# Shaping a minibinder against YjgF

The target is the translation initiation inhibitor YjgF from Acetobacter.

Target sequence: MHFLNMVNPAQSQYGAHSSGIGRVEHVSGGLRLTGLRSGAPEGQSMAEQCQEALDHGLAALRAQGLSLSDVTRVVYLIANAAEFHTCAPILRHMFSSIAPSVTLIWVKALPAPHADIEFEFCIEADEQAD

Starting binder sequence: MYEISFRYSDENFEFWLYDKDKNREFEFYFEDGFEIVDDAEEAIKFIMDFLGVTDPELIEKLIEKLRKSEFYKEV

All structures here are predicted, and every change in binding is a computational model's judgment of them, not a measurement.

## The pairing strand and its flanking loops

What does R24F+E27H do to the starting design? The binder's Arg24 rests on the target's Ala99 and Pro100, while its Glu27 pairs backbone to backbone with Val102 and Leu104 and hydrogen-bonds to Thr103. The mutant is a poorer predicted binder and cannot be placed reliably on the target, so neither mutation can be singled out. The template, meaning the best design so far, remains the starting sequence.

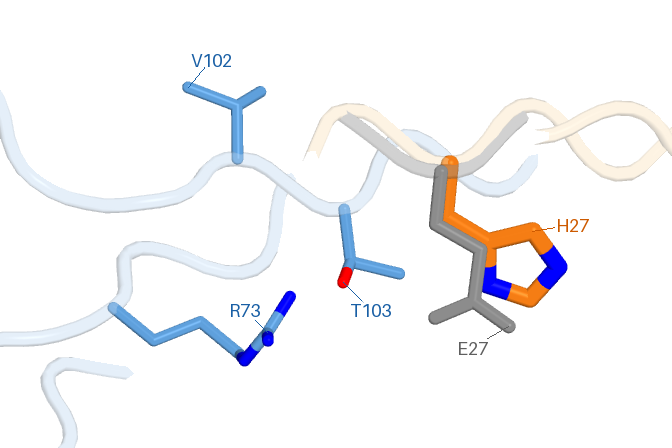
E27H beside the target's Arg73, Val102 and Thr103, with the old side chain in gray, the new one in orange and target residues in blue. The close-ups each come from a single predicted structure, whose polar contacts are dashed; a bond that most other predictions lack is treated as absent in the text.

How do the binder's loops respond to K22I+G33Q? Lys22 lies against the target's Ala99, and Gly33 only grazes its Lys108. Computed binding goes down, and both mutations are dropped. No dependable pose emerges to explain why, though losing a glycine can strain a loop.

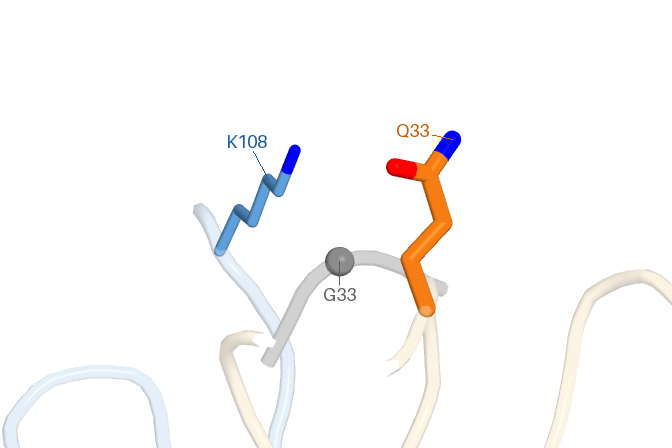
G33Q near the target's Lys108.

What about E25N+F28Q, within the strand? Glu25 forms a salt bridge with the target's Arg73 and backbone hydrogen bonds with Ser101 and Val102, while Phe28 covers the target's Leu104 and Trp106. The modelled interface deteriorates, leaving the template unchanged. The binder's position becomes uncertain, plausibly because a charge pair and a hydrophobic contact are removed together.

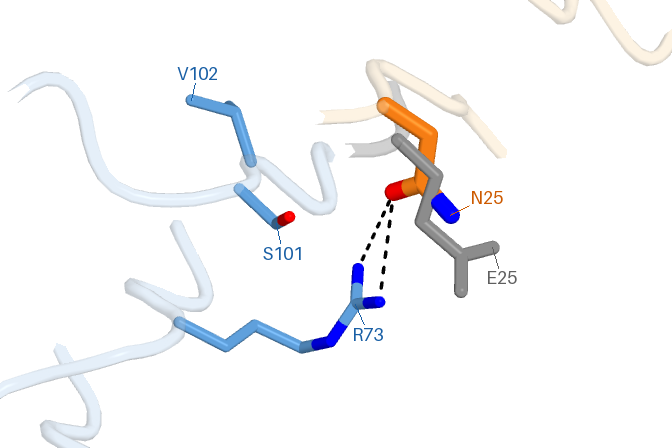
E25N with the target's Arg73, Ser101 and Val102.

Where does R24E+E25L+F46I lead? It replaces the arginine over the target's Ala99 and Pro100, the glutamate paired with its Arg73, and a helix phenylalanine that brushes its Phe84 and His85. The result is a poorer predicted binder with no trustworthy pose, and it is set aside. An acid at position 24 may be no substitute for one at 25, although any of the mutations could be responsible.

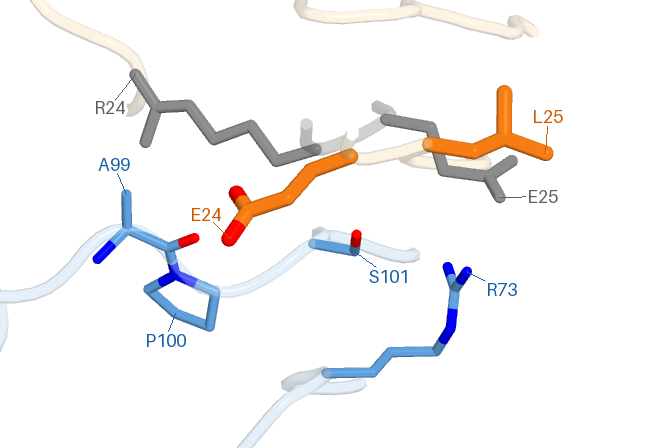
R24E and E25L laid onto the earlier design's pose, beside the target's Arg73, Ala99, Pro100 and Ser101.

## Around the target's Trp106

What happens when Y29V+A43M shrinks one side chain and lengthens another? Tyr29 touches the target's Ile105 and pairs with the backbone of Leu104 and Trp106, while Ala43, in the binder's helix, meets Trp106. Computed binding goes up, and this mutant becomes the template.

Val29 keeps the tyrosine's contacts, and Met43 reaches the target's Ala81 as well as Trp106. The pose shifts, bringing the binder's Ile36 onto Trp106 and Val107. In exchange, its Lys22 leaves Ala99, its Phe34 leaves Trp106, and its Glu31 loses a hydrogen bond to Lys108. Valine's preference for strands and methionine's reach may both help.

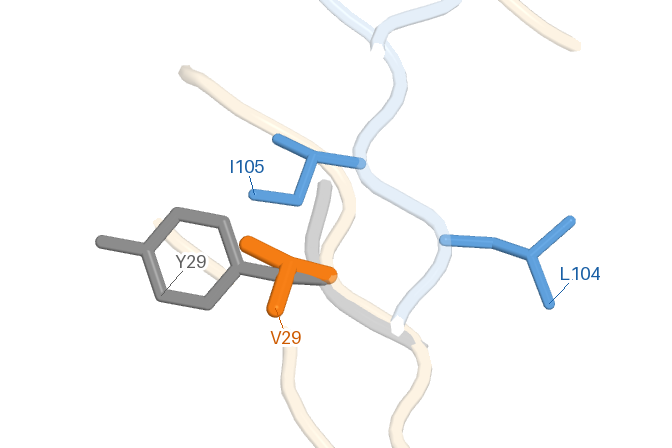
Y29V beside the target's Leu104 and Ile105.

Does V37P matter, given that this loop valine now leans on the target's Trp106? Computed binding stays about level, so Val37 is kept. Proline makes no lasting contact, the binder's Ile36 withdraws from Trp106 and Val107, and its Glu27 loses the hydrogen bond to Thr103. However, the binder's Phe34 settles onto Ala81 and Trp106, which may compensate.

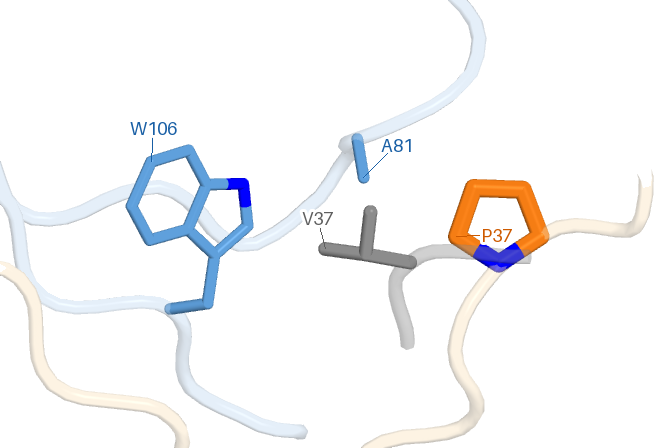
V37P with the target's Ala81 and Trp106.

## The strand beside Val102 and the helix beside Arg92

How does the strand take R24G+F26L? Arg24 touches the target's Ala99 in this template, and Phe26 sits against its Val102. The modelled interface deteriorates sharply, and the mutant is discarded without a credible pose. Glycine may loosen the strand, while leucine may cover Val102 less well than a ring does.

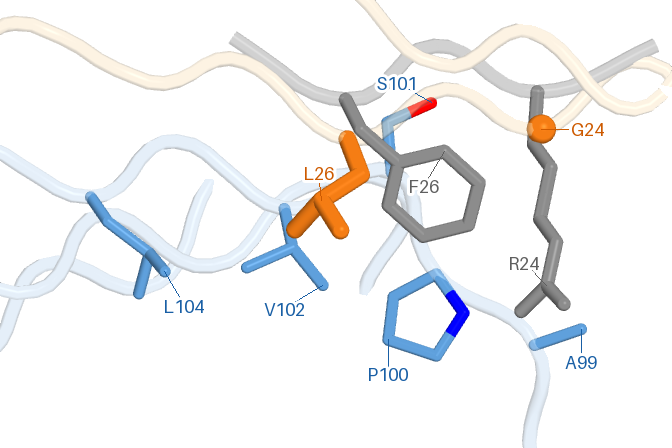
R24G and F26L with the target's Ala99, Pro100, Ser101, Val102 and Leu104.

What comes of E25D+E27H+F50Y? Glu25 pairs with the target's Arg73, Glu27 hydrogen-bonds to its Thr103, and Phe50 lies against its Leu91 and Arg92. This mutant is a better predicted binder, and all three mutations carry forward.

Asp25 preserves the salt bridge and backbone bonds. His27 keeps the strand pairing and touches Thr103 without the hydrogen bond, while Tyr50 adds a hydrogen bond to the target's Tyr76. Elsewhere in the binder, Arg24 gains Ser101, Phe34 replaces Ile36 at Trp106, and Met43 leaves Ala81. The shorter acid or the new hydroxyl could explain the gain, but neither is isolated. E27H also appeared in the first mutant, so a mutation should not be judged by one combination alone.

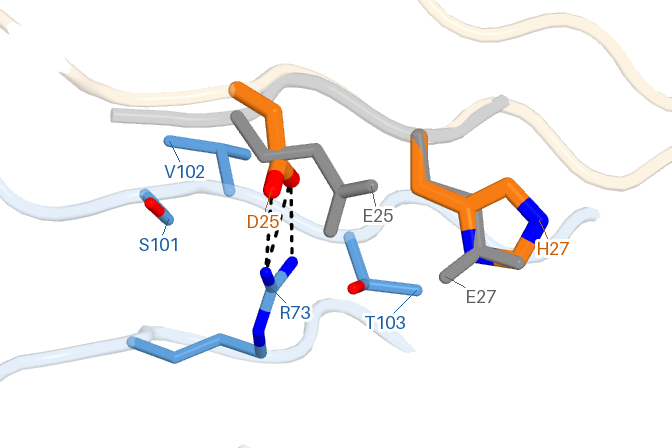
E25D and E27H opposite the target's Arg73, Ser101, Val102 and Thr103.

Which way does F28W+D49A move things? Phe28 contacts the target's Leu104 and Trp106, and Asp49 forms a salt bridge with its Arg92. Computed binding goes down, so the template stands. Trp28 finds only the same partners, Ala49 has no steady contact, and the binder's Tyr50 slips off Arg92. A looser hold on that arginine or the bulk of tryptophan may be the cost.

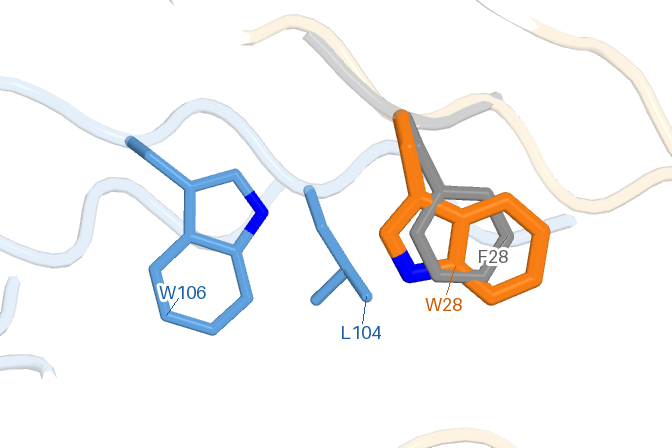
F28W against the target's Leu104 and Trp106.

What if M43R+Y50R puts positive charges on the helix? Met43 touches the target's Trp106, while Tyr50 engages its Tyr76, Leu91 and Arg92. The mutant is a far poorer predicted binder and is rejected. Arg43 still reaches Trp106 and adds Ala81, but Arg50 trades the tyrosine's contacts for Ala88 and sits close to Arg92. Repulsion between these arginines probably contributes.

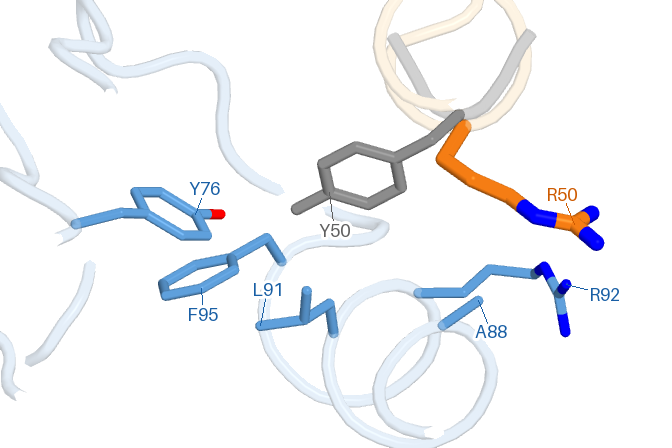
Y50R among the target's Tyr76, Ala88, Leu91, Arg92 and Phe95.

Does the length of the acid paired with the target's Arg92 count, as D49E tests? The modelled interface is essentially as good as before, and Asp49 stays. Glu49 only skims Arg92, which suggests that this salt bridge contributes little by itself.

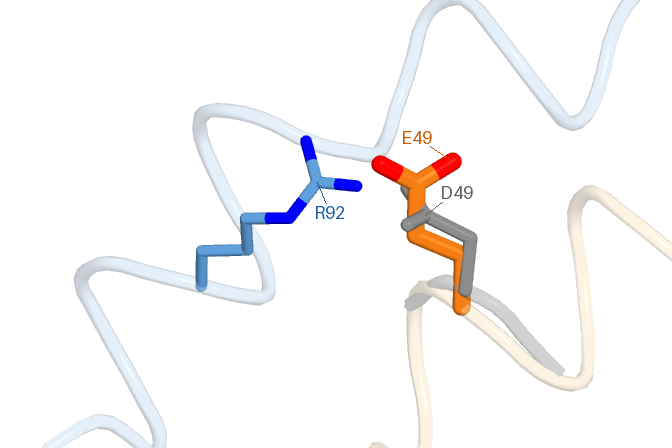
D49E next to the target's Arg92.

And what of R24V+Y50D, which brings a negative charge to position 50? Arg24 spans the target's Ala99, Pro100 and Ser101, and Tyr50 bridges its Tyr76, Leu91 and Arg92. Computed binding goes down, and neither mutation is kept. Val24 touches only Pro100. Asp50 forms a salt bridge with Arg92, but the binder's Asp49 loses its own and its Phe46 leaves Phe84. Complementary charge may not make up for the lost packing.

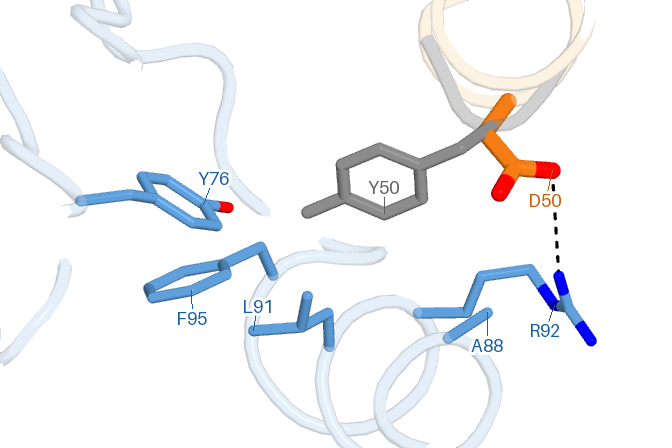
Y50D among the target's Tyr76, Ala88, Leu91, Arg92 and Phe95.

## Side chains along the target's strand

What does F30H change, swapping one ring for another against the target's Trp106? The modelled interface deteriorates, so Phe30 remains. His30 still meets Trp106, but the binder's Ile47 no longer does. This single mutation suggests that the site prefers the larger, less polar ring.

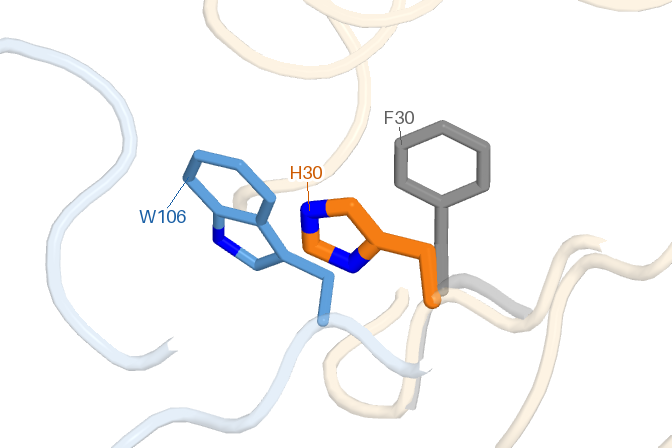
F30H beside the target's Trp106.

How does R24N+F26Q fare? Arg24 runs along the target's Ala99, Pro100 and Ser101, and Phe26 covers its Val102. Computed binding goes down steeply, and the template is retained. With no reliable pose to inspect, one can only infer that these amides suit a largely nonpolar stretch poorly.

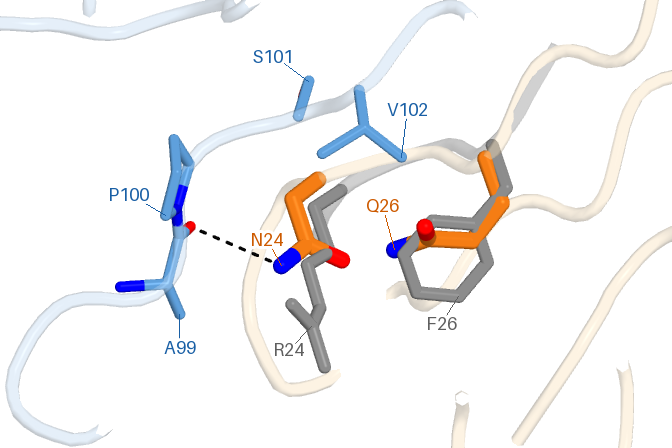
R24N and F26Q with the target's Ala99, Pro100, Ser101 and Val102.

## The helix face and nearby loops

What follows from M43Q, where methionine touches the target's Trp106? The mutant is an equally good predicted binder, or nearly so, and Met43 stays. Gln43 leaves Trp106 to lie against the target's Ala81 and hydrogen-bond to its backbone, apparently an even trade.

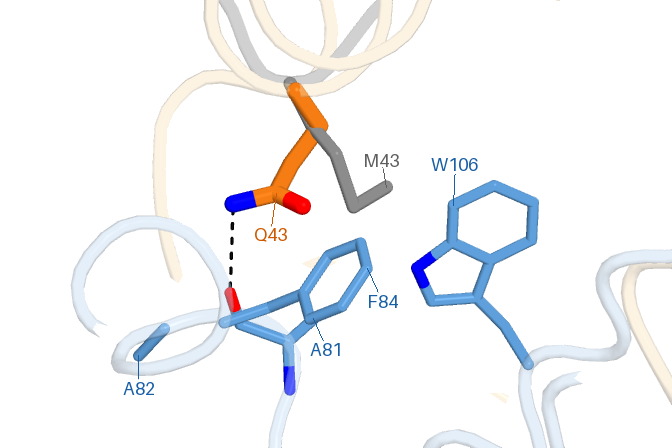
M43Q with the target's Ala81, Ala82, Phe84 and Trp106.

What does H27N+Y50R bring? His27 pairs with the target's strand and touches Thr103, while Tyr50 contacts the target's Tyr76, Leu91 and Arg92. The modelled interface deteriorates greatly, and the mutant is dropped. Asn27 keeps the histidine's contacts, whereas Arg50 hardly reaches Arg92 and the binder's Phe46 loses Phe84. Both mutants containing Arg50 suffer large losses, which points to that residue without isolating it.

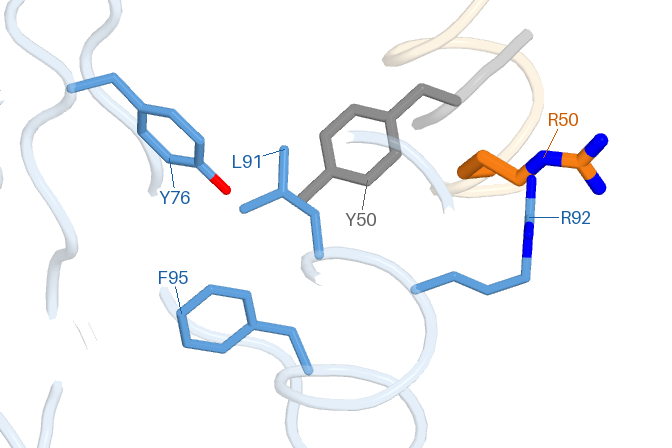
Y50R with the target's Tyr76, Leu91, Arg92 and Phe95.

What is the effect of V53I, at a loop position with no stable contact to the target? Computed binding goes up, and Ile53 joins the template. It makes no stable contact either, but the binder's Ile36 moves onto the target's Trp106, Val107 and Lys108 as Phe34 releases Ala81 and Trp106. The effect seems indirect, and the contacts do not show how it arises.

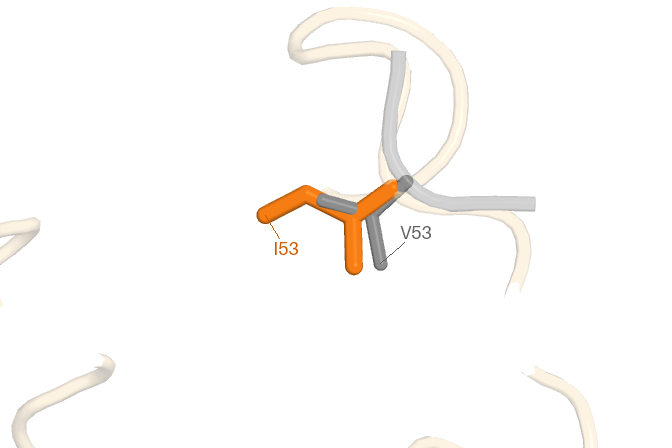
V53I, with no target residue near enough to draw.

How does the helix respond to I47V+Y50L? Ile47 touches the target's Trp106, while Tyr50 lies against its Tyr76, Leu91 and Arg92 and hydrogen-bonds to Tyr76. The modelled interface improves, making this mutant the template.

Val47 contacts both Leu104 and Trp106, and Leu50 nestles among the target's Ala88, Leu91 and Arg92. The binder's Val37 gains Trp106, though its Arg24 loses a hydrogen bond to the backbone of Pro100. The bond to Tyr76 thus appears dispensable, and the smaller hydrophobic pair may seat the helix better.

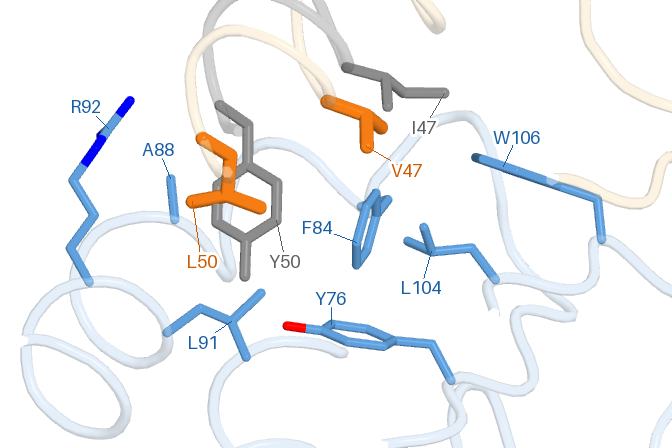
I47V and Y50L with the target's Tyr76, Phe84, Ala88, Leu91, Arg92, Leu104 and Trp106.

Where does I4L+F26Y+D32S leave the design? Ile4 has no steady target contact, Phe26 rests on the target's Val102, and Asp32 forms a salt bridge with its Lys108. This mutant is a poorer predicted binder and is not adopted. Leu4 likewise lacks a steady contact and Tyr26 keeps Val102, but Ser32 scarcely meets Lys108. The binder's Arg24 loses Ser101, and its Phe34 again replaces Ile36 at Trp106. The lost salt bridge is a plausible cause, though the other mutations may share the blame.

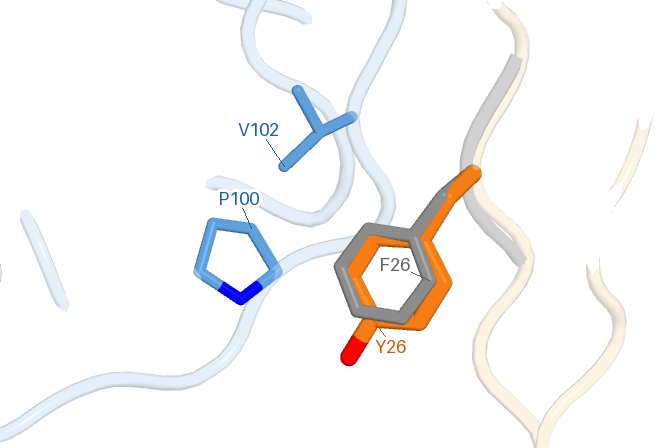
F26Y beside the target's Pro100 and Val102.

## The whole interface

The best design overall carries E25D+E27H+Y29V+A43M+I47V+F50L+V53I. It is a far better predicted binder than the starting design, and its interface is modelled with confidence.

Final binder sequence: MYEISFRYSDENFEFWLYDKDKNRDFHFVFEDGFEIVDDAEEMIKFVMDLLGITDPELIEKLIEKLRKSEFYKEV

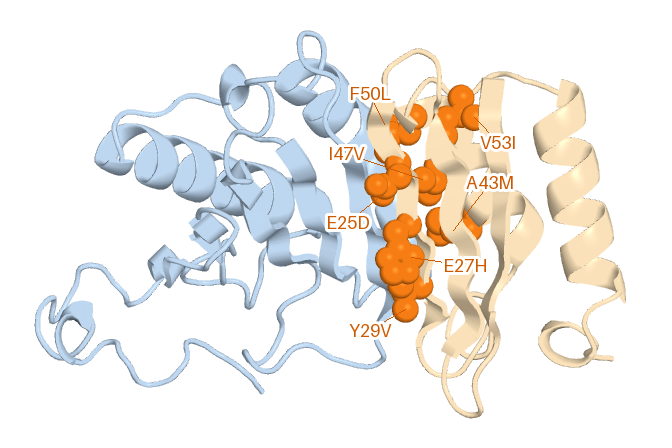
The final complex, with the target in pale blue, the binder in pale orange and side chains that differ from the start as orange spheres.

The predictions favor a binder strand whose positions 25, 27, 29 and 31 pair with the backbone of the target's Val102, Leu104 and Trp106. Between them, phenylalanines at 26, 28 and 30 cover those same hydrophobic residues. Acids at 25 and 32 meet the target's Arg73 and Lys108 at either end, and the long Arg24 lies over Ala99, Pro100 and Ser101.

Around the target's Trp106, they favor hydrophobic side chains at binder positions 36, 37, 43 and 47, although glutamine is tolerated at 43 and proline at 37. Binder position 50 does best with an uncharged, largely hydrophobic residue against Leu91 and Arg92, such as leucine alongside Val47, while either acid serves at 49.

The predictions argue against charge at position 50, especially arginine, and against histidine at 30. Every mutant that replaces Arg24, Phe26 or Phe28, or removes the acid at 25, 32 or 49, is also a poorer predicted binder, though those changes are only ever tested in combination with others.